Mutating a minibinder against a Spiribacter HPt domain

The target is an HPt domain-containing protein from Spiribacter.

Target sequence: MNADDFDKEAGLACVEGDEALYEAVLTVFHQQITEEFAELPAALRDGRDAPVARQVHTLKGSAGSVGAKRLEAAASAIDRRLKADQWPLEEALIDELDAALRSAAESLRPMI

Starting binder sequence: DEDELDEDERAQLKWLGRLREALTDLMKRRAKGGISAEKIQEIEQYFARMKNRFLESLEEEEEEEQ

Folding the sequences together gives this model.
């Protein structure tokens, strides 16, 4: 698991040090980012949409709960823009979200 | 007049429910015959902590802190 993508200590703290539970949480998280959130960057490029903004907010919380620090930061930057009604989004923010999603999925692949 | 969650809060709570179900199902499969009540409590404590982190961010907007 790549330390640039994940803060393992923070993630383990959320499950009070239970490594088996943390591995199960990460397994479910990997499925979410490869299925539910995989097309989120493309949806953000298509334009302003309330369901897409809710997905960004959800991803921010989900990433934080597992210690996915890069992905959490990328989602948080976009979440702040969307809540402030700041459009259009900088393409660099969307690009970073896309990269963070791909990097997190790759970091978790050996564990699933 | 009652406490109403905004759409983002409702969506996140529904998402937490789906995550809880998925995690519980996975842990039951790994337990090979049943999951203990203690392990179920650990899962519930995890989701209680996730929910509290969400609520704490809202409180930071409305309350002063030491």
């Amino acid at each position: 698991m790549n330390a640039d993508d994940f803060d393992k200590e923070a993630g383990l703290a959320c499950v009070e040090g239970d490594e088996a539970l943390y591995e199960a949480v990460l397994t479910v998280f990997h499925q979410q980012i490869t299925e539910e959130f995989a097309e989120l960057p493309a949806a953000l490029r298509d334009g302003r949409d309330a369901p897409v903004a809710r997905q960004v907010h959800t991803l921010k919380g989900s990433a934080g709960s597992v210690g996915a620090k890069r992905l959490e930061a990328a989602a948080s930057a976009i979440d702040r823009r969307l809540k402030a009604d700041q459009w259009p989004l900088e393409e660099a923010l969307i690009d970073e979200l896309d990269a963070a999603l791909r990097s997190a999925a790759e970091s978790l692949r050996p564990m699933i | 007049d009652e406490d109403e969650l905004d759409e983002d809060e409702r969506a996140q709570l529904k998402w937490l429910g789906r995550l809880r179900e998925a995690l519980t199902d996975l842990m039951k499969r790994r337990a090979k015959g049943g999951i203990s009540a203690e392990k179920i409590q650990e899962i519930e404590q995890y989701f209680a902590r996730m929910k509290n982190r969400f609520l704490e961010s809202l409180e930071e907007e409305e309350e002063e802190e030491q």

All structures and binding outcomes here are computed predictions, with no measurements behind them.

1. The starting binder is the first template, the best design so far against which a candidate is compared. The mutations are W15T and R53N. W15, on binder helix 1, rests against target Q32, T58 and S62, while R53, on helix 2, hydrogen-bonds to the backbone of target G64. Here the pair sharply lowers predicted binding. No reliable pose emerges. Threonine probably cannot cover the surface that tryptophan does, though the shortening at position 53 may also matter.

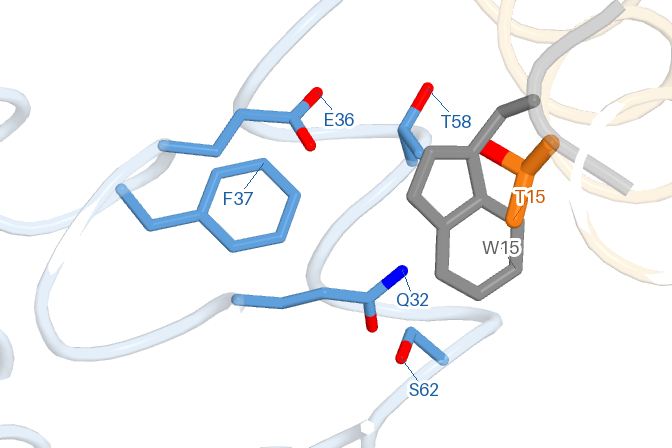
W15T is overlaid on the template's pose near target Q32, T58 and S62, with the old side chain gray, the new one orange and target residues blue. In every panel, a dashed line is a polar contact in that particular model; the text goes by what most predictions agree on, which may be fewer bonds.

2. Q12E and Y46R replace a glutamine that hydrogen-bonds to target H57 and a helix 2 tyrosine lying against target C14, V15 and V25. Predicted affinity after these mutations stands far below that of the template. The candidate cannot be placed with confidence. A charged arginine plausibly suits this nonpolar patch poorly, but its effect cannot be separated from that of Q12E.

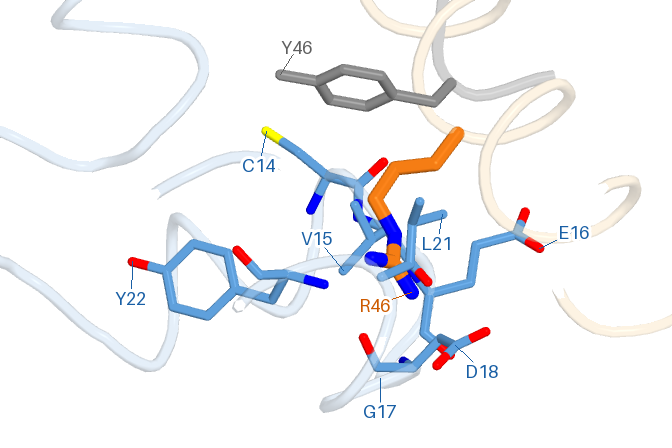
Y46R is overlaid on the template's pose beside target C14, V15, E16 and L21.

3. E42S removes a negative charge close to target D18, and R53L removes the side chain that bonds to the target G64 backbone. This variant is predicted to be a weaker binder than the template. Its pose is uncertain. Leucine's side chain cannot donate a hydrogen bond, a loss that may outweigh any relief of repulsion at position 42.

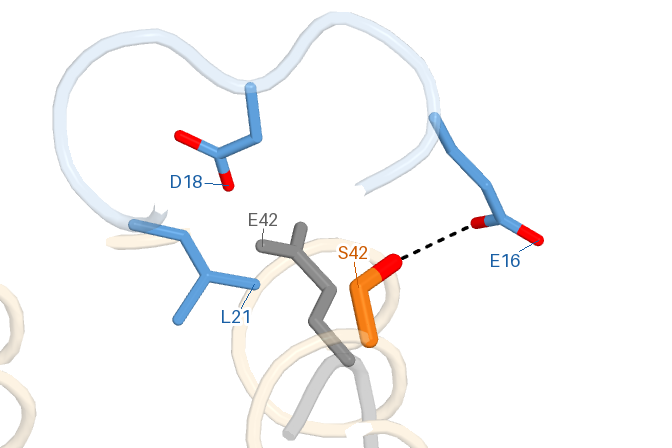
E42S is shown with target E16, D18 and L21.

4. This candidate combines L26M, Q45R, Y46F and R49M. In the template, L26 touches target A24 and T27, Q45 grazes target E16, Y46 covers the nonpolar patch, and R49 bonds to the target C14 backbone. In short, the prediction is likely no change in binding. F46 keeps the patch covered, M26 adds target V28, and R45 forms a salt bridge with target E16. M49 touches target C14 without the hydrogen bond, and binder E42 and E61 sit near like charges, so gains and losses may cancel. The template stays.

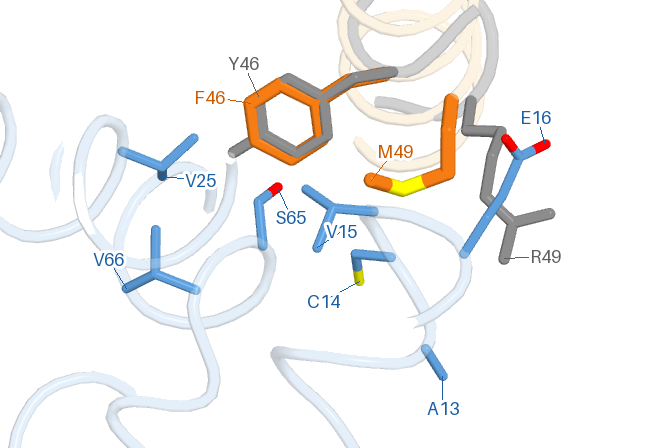
Y46F and R49M appear with target C14, V15, E16 and V25.

5. A11W, L19M, L23W and L26I all lie on helix 1. A11 contacts target R54, L19 target V28, L23 target L21, A24 and V25, and L26 target A24 and T27. The binder bearing all four greatly underperforms the template in predicted binding. No dependable pose is found. Two new tryptophans may be too bulky where the helices meet closely.

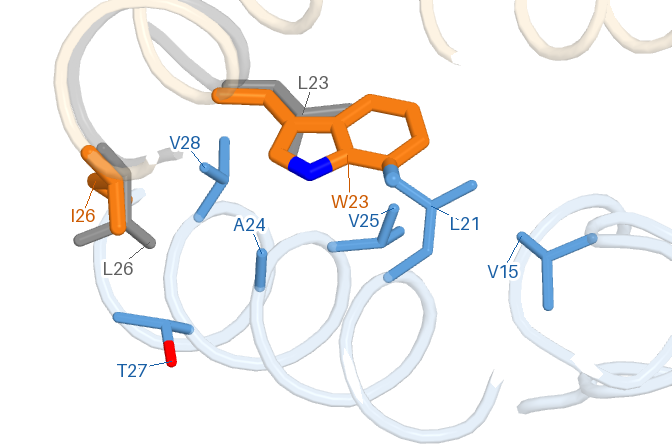
L23W and L26I are drawn with target L21, A24, V25 and T27.

6. R49N and M50H alter helix 2 neighbors that respectively bond to the target C14 backbone and lean on target S65. The model suggests that they leave affinity lower than before. The binding geometry is unresolved, but asparagine may lack arginine's reach, and histidine may fit less readily than flexible methionine.

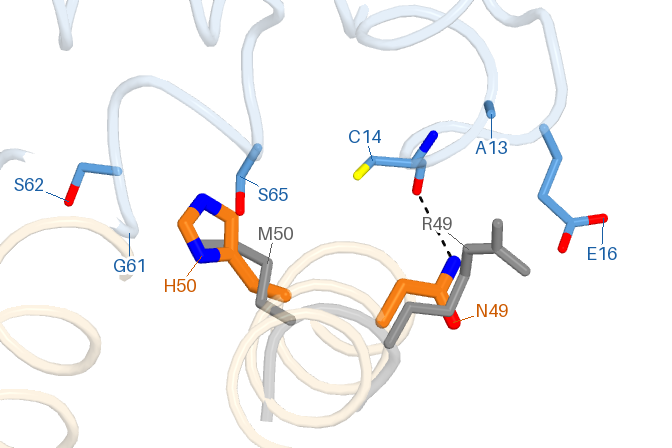
R49N and M50H are shown near target C14, E16 and S65.

7. K39R and E42R both face target D18 from helix 2. K39 forms a salt bridge with it, whereas E42 brings a like charge close. Here the mutations raise predicted binding, and the candidate becomes the template. Both arginines pair with target D18, and elsewhere binder W15 gains a hydrogen bond to target E36 and contact with target F37. Turning repulsion into attraction at position 42 is the likeliest explanation, although neither mutation is tested alone.

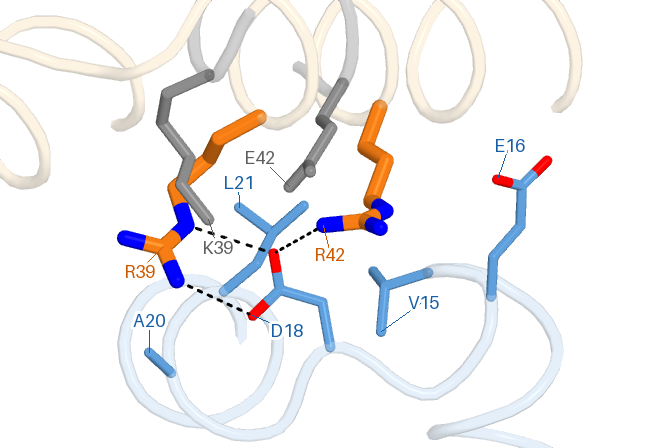
E42R and K39R appear beside target E16, D18 and L21.

8. The mutations are R30Q, Q45N, R53S and E61W. In the new template, R30 hydrogen-bonds to target T27, Q45 skims target E16, and R53 and the loop residue E61 form salt bridges with target E72 and K83, respectively. Computed affinity stands far below the template's. The pose shifts, W61 settles against target A53 and R54, and the other three new residues hold no stable contact. Losing several polar anchors together probably lets the binder slip.

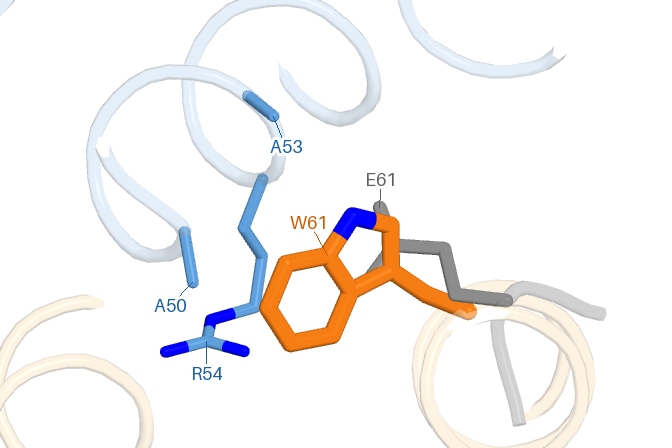
E61W is shown with target A50, A53 and R54, the old binder overlaid on the new pose.

9. W15T, Y46F, M50Q and F54L come together. W15 spans five target residues, Y46 covers the nonpolar patch and bonds to the target S65 backbone, M50 touches target S65, and F54 lies over target G61. This variant is a weaker predicted binder than the template. F46 and Q50 preserve their packing, but L54 only brushes target H57 and T15 makes no lasting contact. The missing tryptophan is the most plausible cause.

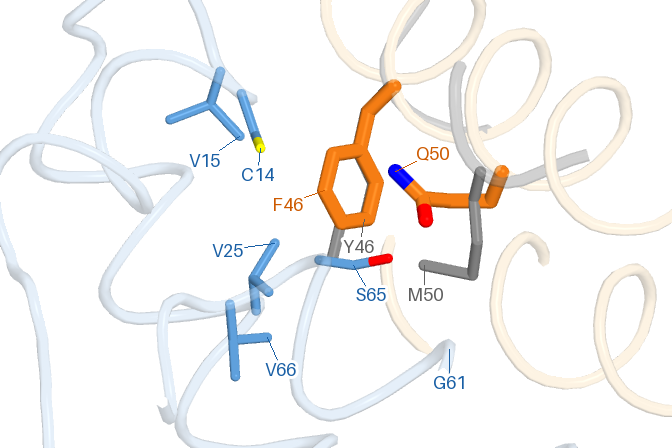
Y46F and M50Q are drawn with target C14, V15, V25 and S65.

10. This candidate carries L19F, L23K, R30S and R49Y. The two leucines meet the target helix from L21 to V28, R30 bonds to target T27, and R49 engages target C14 and E16. The prediction, in brief, is likely much worse binding. No trustworthy pose results. Lysine would put a charge among nonpolar side chains, and the loss of two arginines probably adds to the cost.

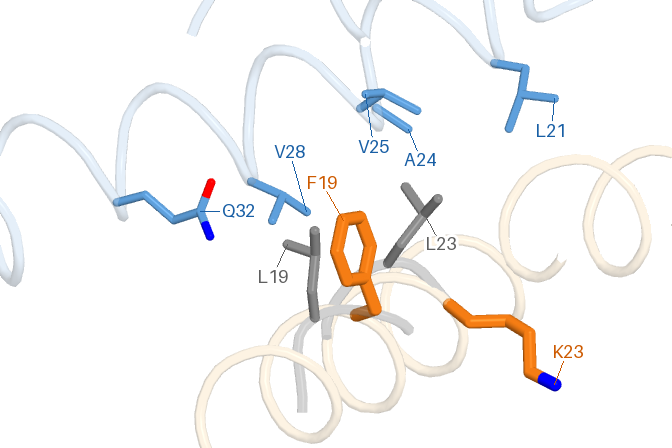
L23K and L19F appear with target L21, A24, V25 and V28.

11. A11G and L26A trim side chains touching target R54 and target A24 and T27, while Y46D and R49E replace the ring on the nonpolar patch and a salt-bridge partner of target E16. The binder bearing them falls far short of the template in computed binding. Its placement is unreliable. Two new acids near target E16 would be expected to repel it, just as nonpolar packing is being stripped away.

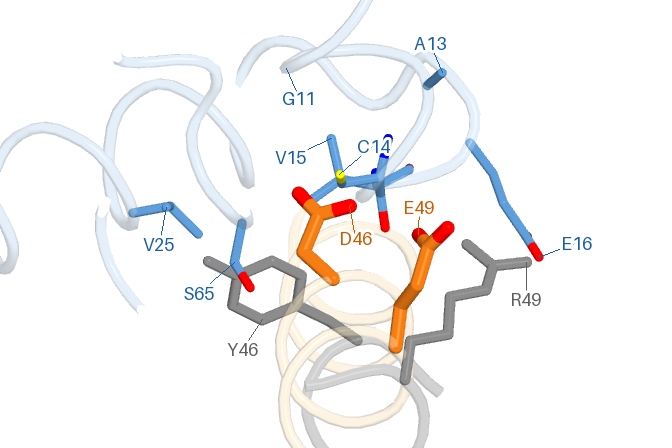
Y46D and R49E are overlaid on the template's pose near target C14, V15, E16 and V25.

12. L19F enlarges a residue touching target V28, and E61Q neutralizes a partner of target K83. The model suggests that affinity stays about where it was, and the template is kept. F19 reaches target V25, V28 and F29, and Q61 hydrogen-bonds to target D79. The broader packing may be offset by lost salt bridges, including that between binder D8 and target R54.

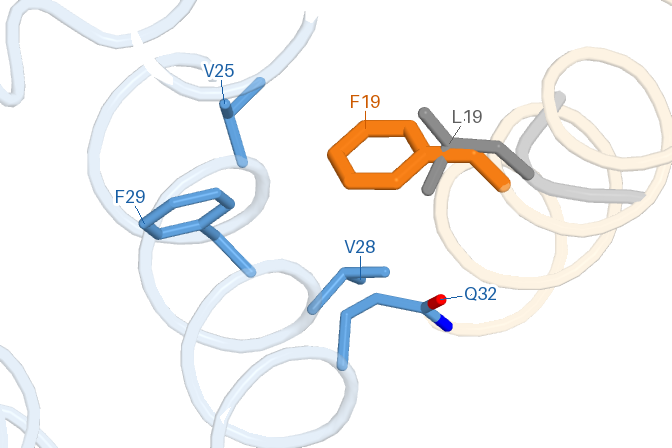
L19F is shown among target V25, V28, F29 and Q32.

13. M27L changes a helix 1 residue on target L21 and A24, and F54L changes the helix 2 ring over target G61. Here the pair improves predicted binding, and both mutations enter the template. L27 keeps only target A24, while L54 meets target T58 and makes a backbone hydrogen bond to target H57. Binder Q12 and L58 gain contacts with target T58 and H57, respectively. The smaller residue at 54 may let the helices settle better, though M27L could share the credit.

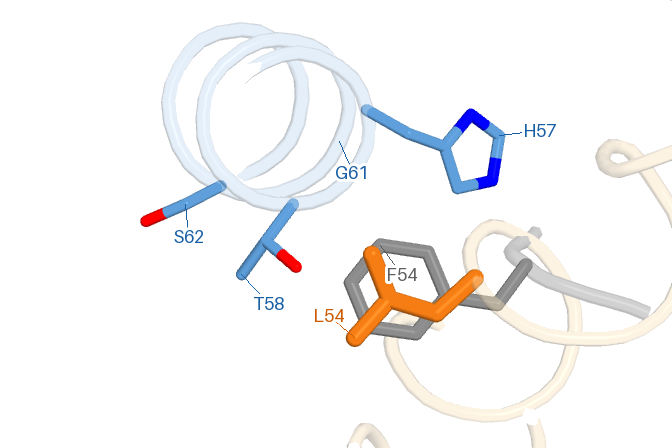
F54L is drawn with target H57, T58, G61 and S62.

14. Q12D and E61Q replace a glutamine now bonded to target T58 and a glutamate that touches target K83 close to the like charge of target D79. Predicted affinity after the pair stands below that of the template. D12 hydrogen-bonds to target H57 and T58, Q61 loses steady contact, and binder R49 loses its bond to the target C14 backbone. These losses may contribute, but the contacts give no clear explanation.

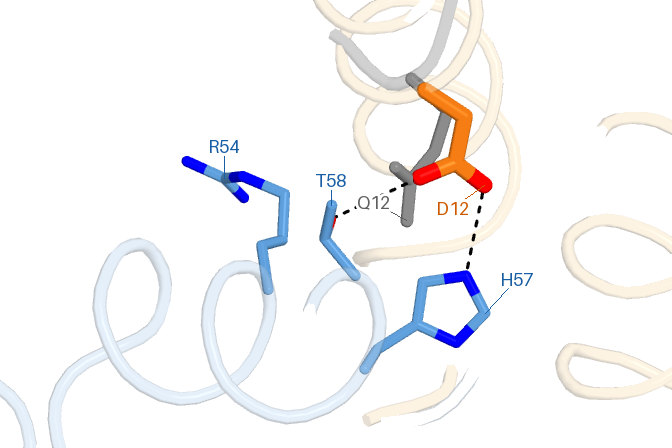
Q12D appears beside target R54, H57 and T58.

15. The mutations are E7K, L26Y, L27F and Y46Q. E7 scarcely reaches target R54, both leucines touch target A24, and Y46 covers target C14, V15, V25 and S65. This variant is predicted to bind much more weakly than the template. K7 stays marginal and the new rings maintain helix 1 packing. Q46 bonds to the target C14 backbone and touches target V15 and L21, but gives up target V25 and S65. Losing the ring at 46 is a likely cause, alongside lost polar contacts at binder D8, Q12 and W15.

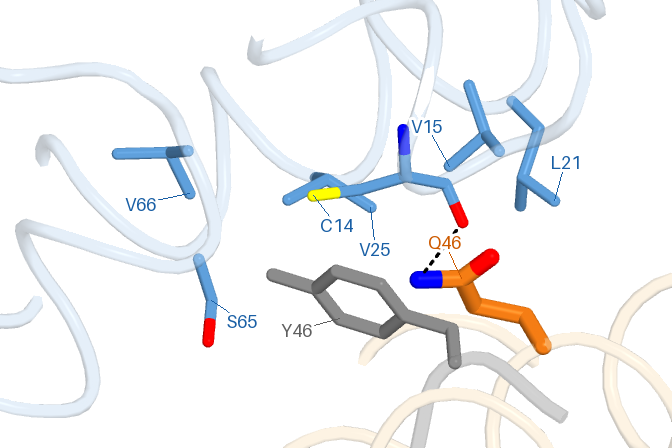
Y46Q is shown with target C14, V15, L21, V25 and S65.

16. This candidate combines Q12D, A22Q, Q45R and Y46F. Q12 bonds to target T58, A22 and Q45 lightly touch target V28 and E16, respectively, and Y46 bonds to the target S65 backbone. The short version is likely better predicted binding, so all four join the template. D12 forms a salt bridge with target R54 and a hydrogen bond with target H57, R45 pairs with target E16, F46 keeps the ring's packing, and Q22 remains peripheral. The new charge pairs plausibly help, yet Q12D and Q45R each appear in an earlier candidate that brings no gain, so context seems to matter.

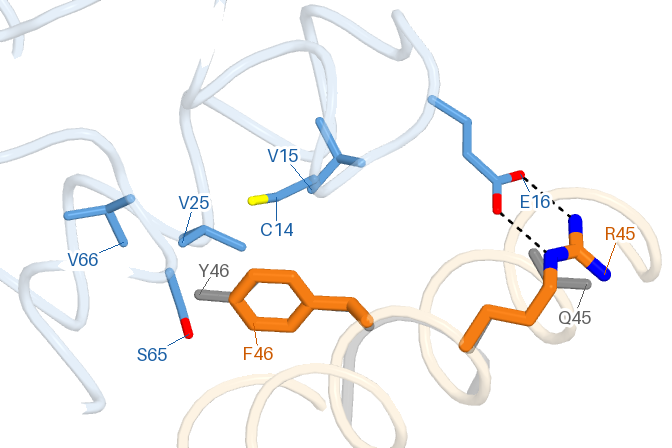
Y46F and Q45R are drawn with target C14, V15, E16 and V25.

17. M50L and S57L alter helix 2, where M50 rests on target S65 and S57 hydrogen-bonds to target K60, D79 and K83. The binder bearing both greatly underperforms the template in the prediction. L50 still touches target S65, but L57 only grazes target K60 and G61, and binder D8 and D12 lose their salt bridges to target R54. Replacing a small hydrogen-bonding side chain with hydrocarbon among charged residues is the more evident liability.

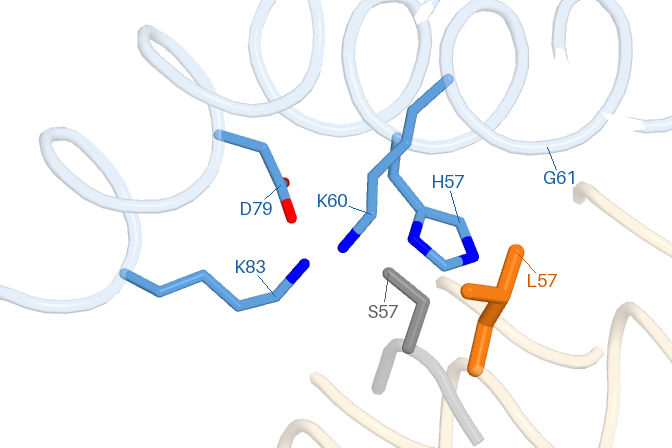
S57L appears with target K60, G61, D79 and K83.

18. The mutations are R39S, M50T, E61Q and E62R. R39 pairs with target D18 and touches target L21, M50 meets target S65, and the two loop glutamates have no stable partner. The model suggests that these changes leave affinity far lower than before. S39 and R62 make no steady contact, T50 retains target S65, and Q61 touches target K83. Losing the R39 salt bridge probably contributes, as may the lost bonds from binder D12 to target R54 and binder W15 to target E36.

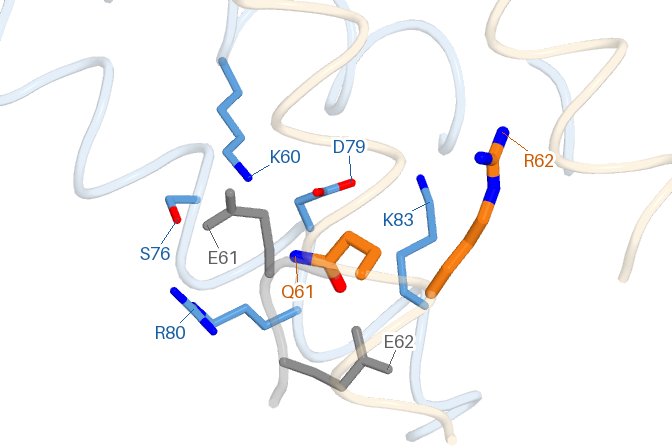
E61Q and E62R are shown near target K60, D79 and K83.

The best design is candidate 16, which is predicted to bind far better than the starting binder. It carries Q12D, A22Q, M27L, K39R, E42R, Q45R, Y46F and F54L.

Final binder sequence: DEDELDEDERADLKWLGRLREQLTDLLKRRAKGGISAERIQRIERFFARMKNRLLESLEEEEEEEQ

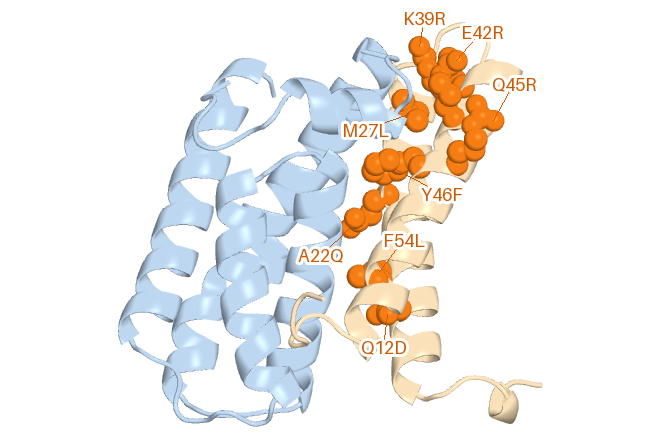
The final complex has the target in pale blue and the binder in pale orange, with side chains that differ from the start as orange spheres.

The predictions favor a nonpolar core bordered by complementary charges, although every candidate changes several residues and the role of each is inferred. On binder helix 1, they favor tryptophan at 15 against target T58 and S62, and moderately sized nonpolar residues at 23, 26 and 27 around target A24. Position 19 appears to accept leucine or phenylalanine, and acids at 8 and 12 can pair with target R54.

On binder helix 2, they favor an aromatic ring at 46 over target C14, V15 and V25, with the hydroxyl apparently dispensable. Around it, arginines at 39, 42, 45 and 49 complement target E16 and D18. Farther along, the preferred design keeps methionine at 50 on target S65, arginine at 53 reaching target G64 and E72, leucine at 54 by target H57, and serine at 57 among target K60, D79 and K83. Candidates fare worse in prediction when they shrink W15, put bulk or charge at 23, replace the ring at 46 with a polar or charged side chain, replace M50, or remove the polar anchors at 39, 53 or 57.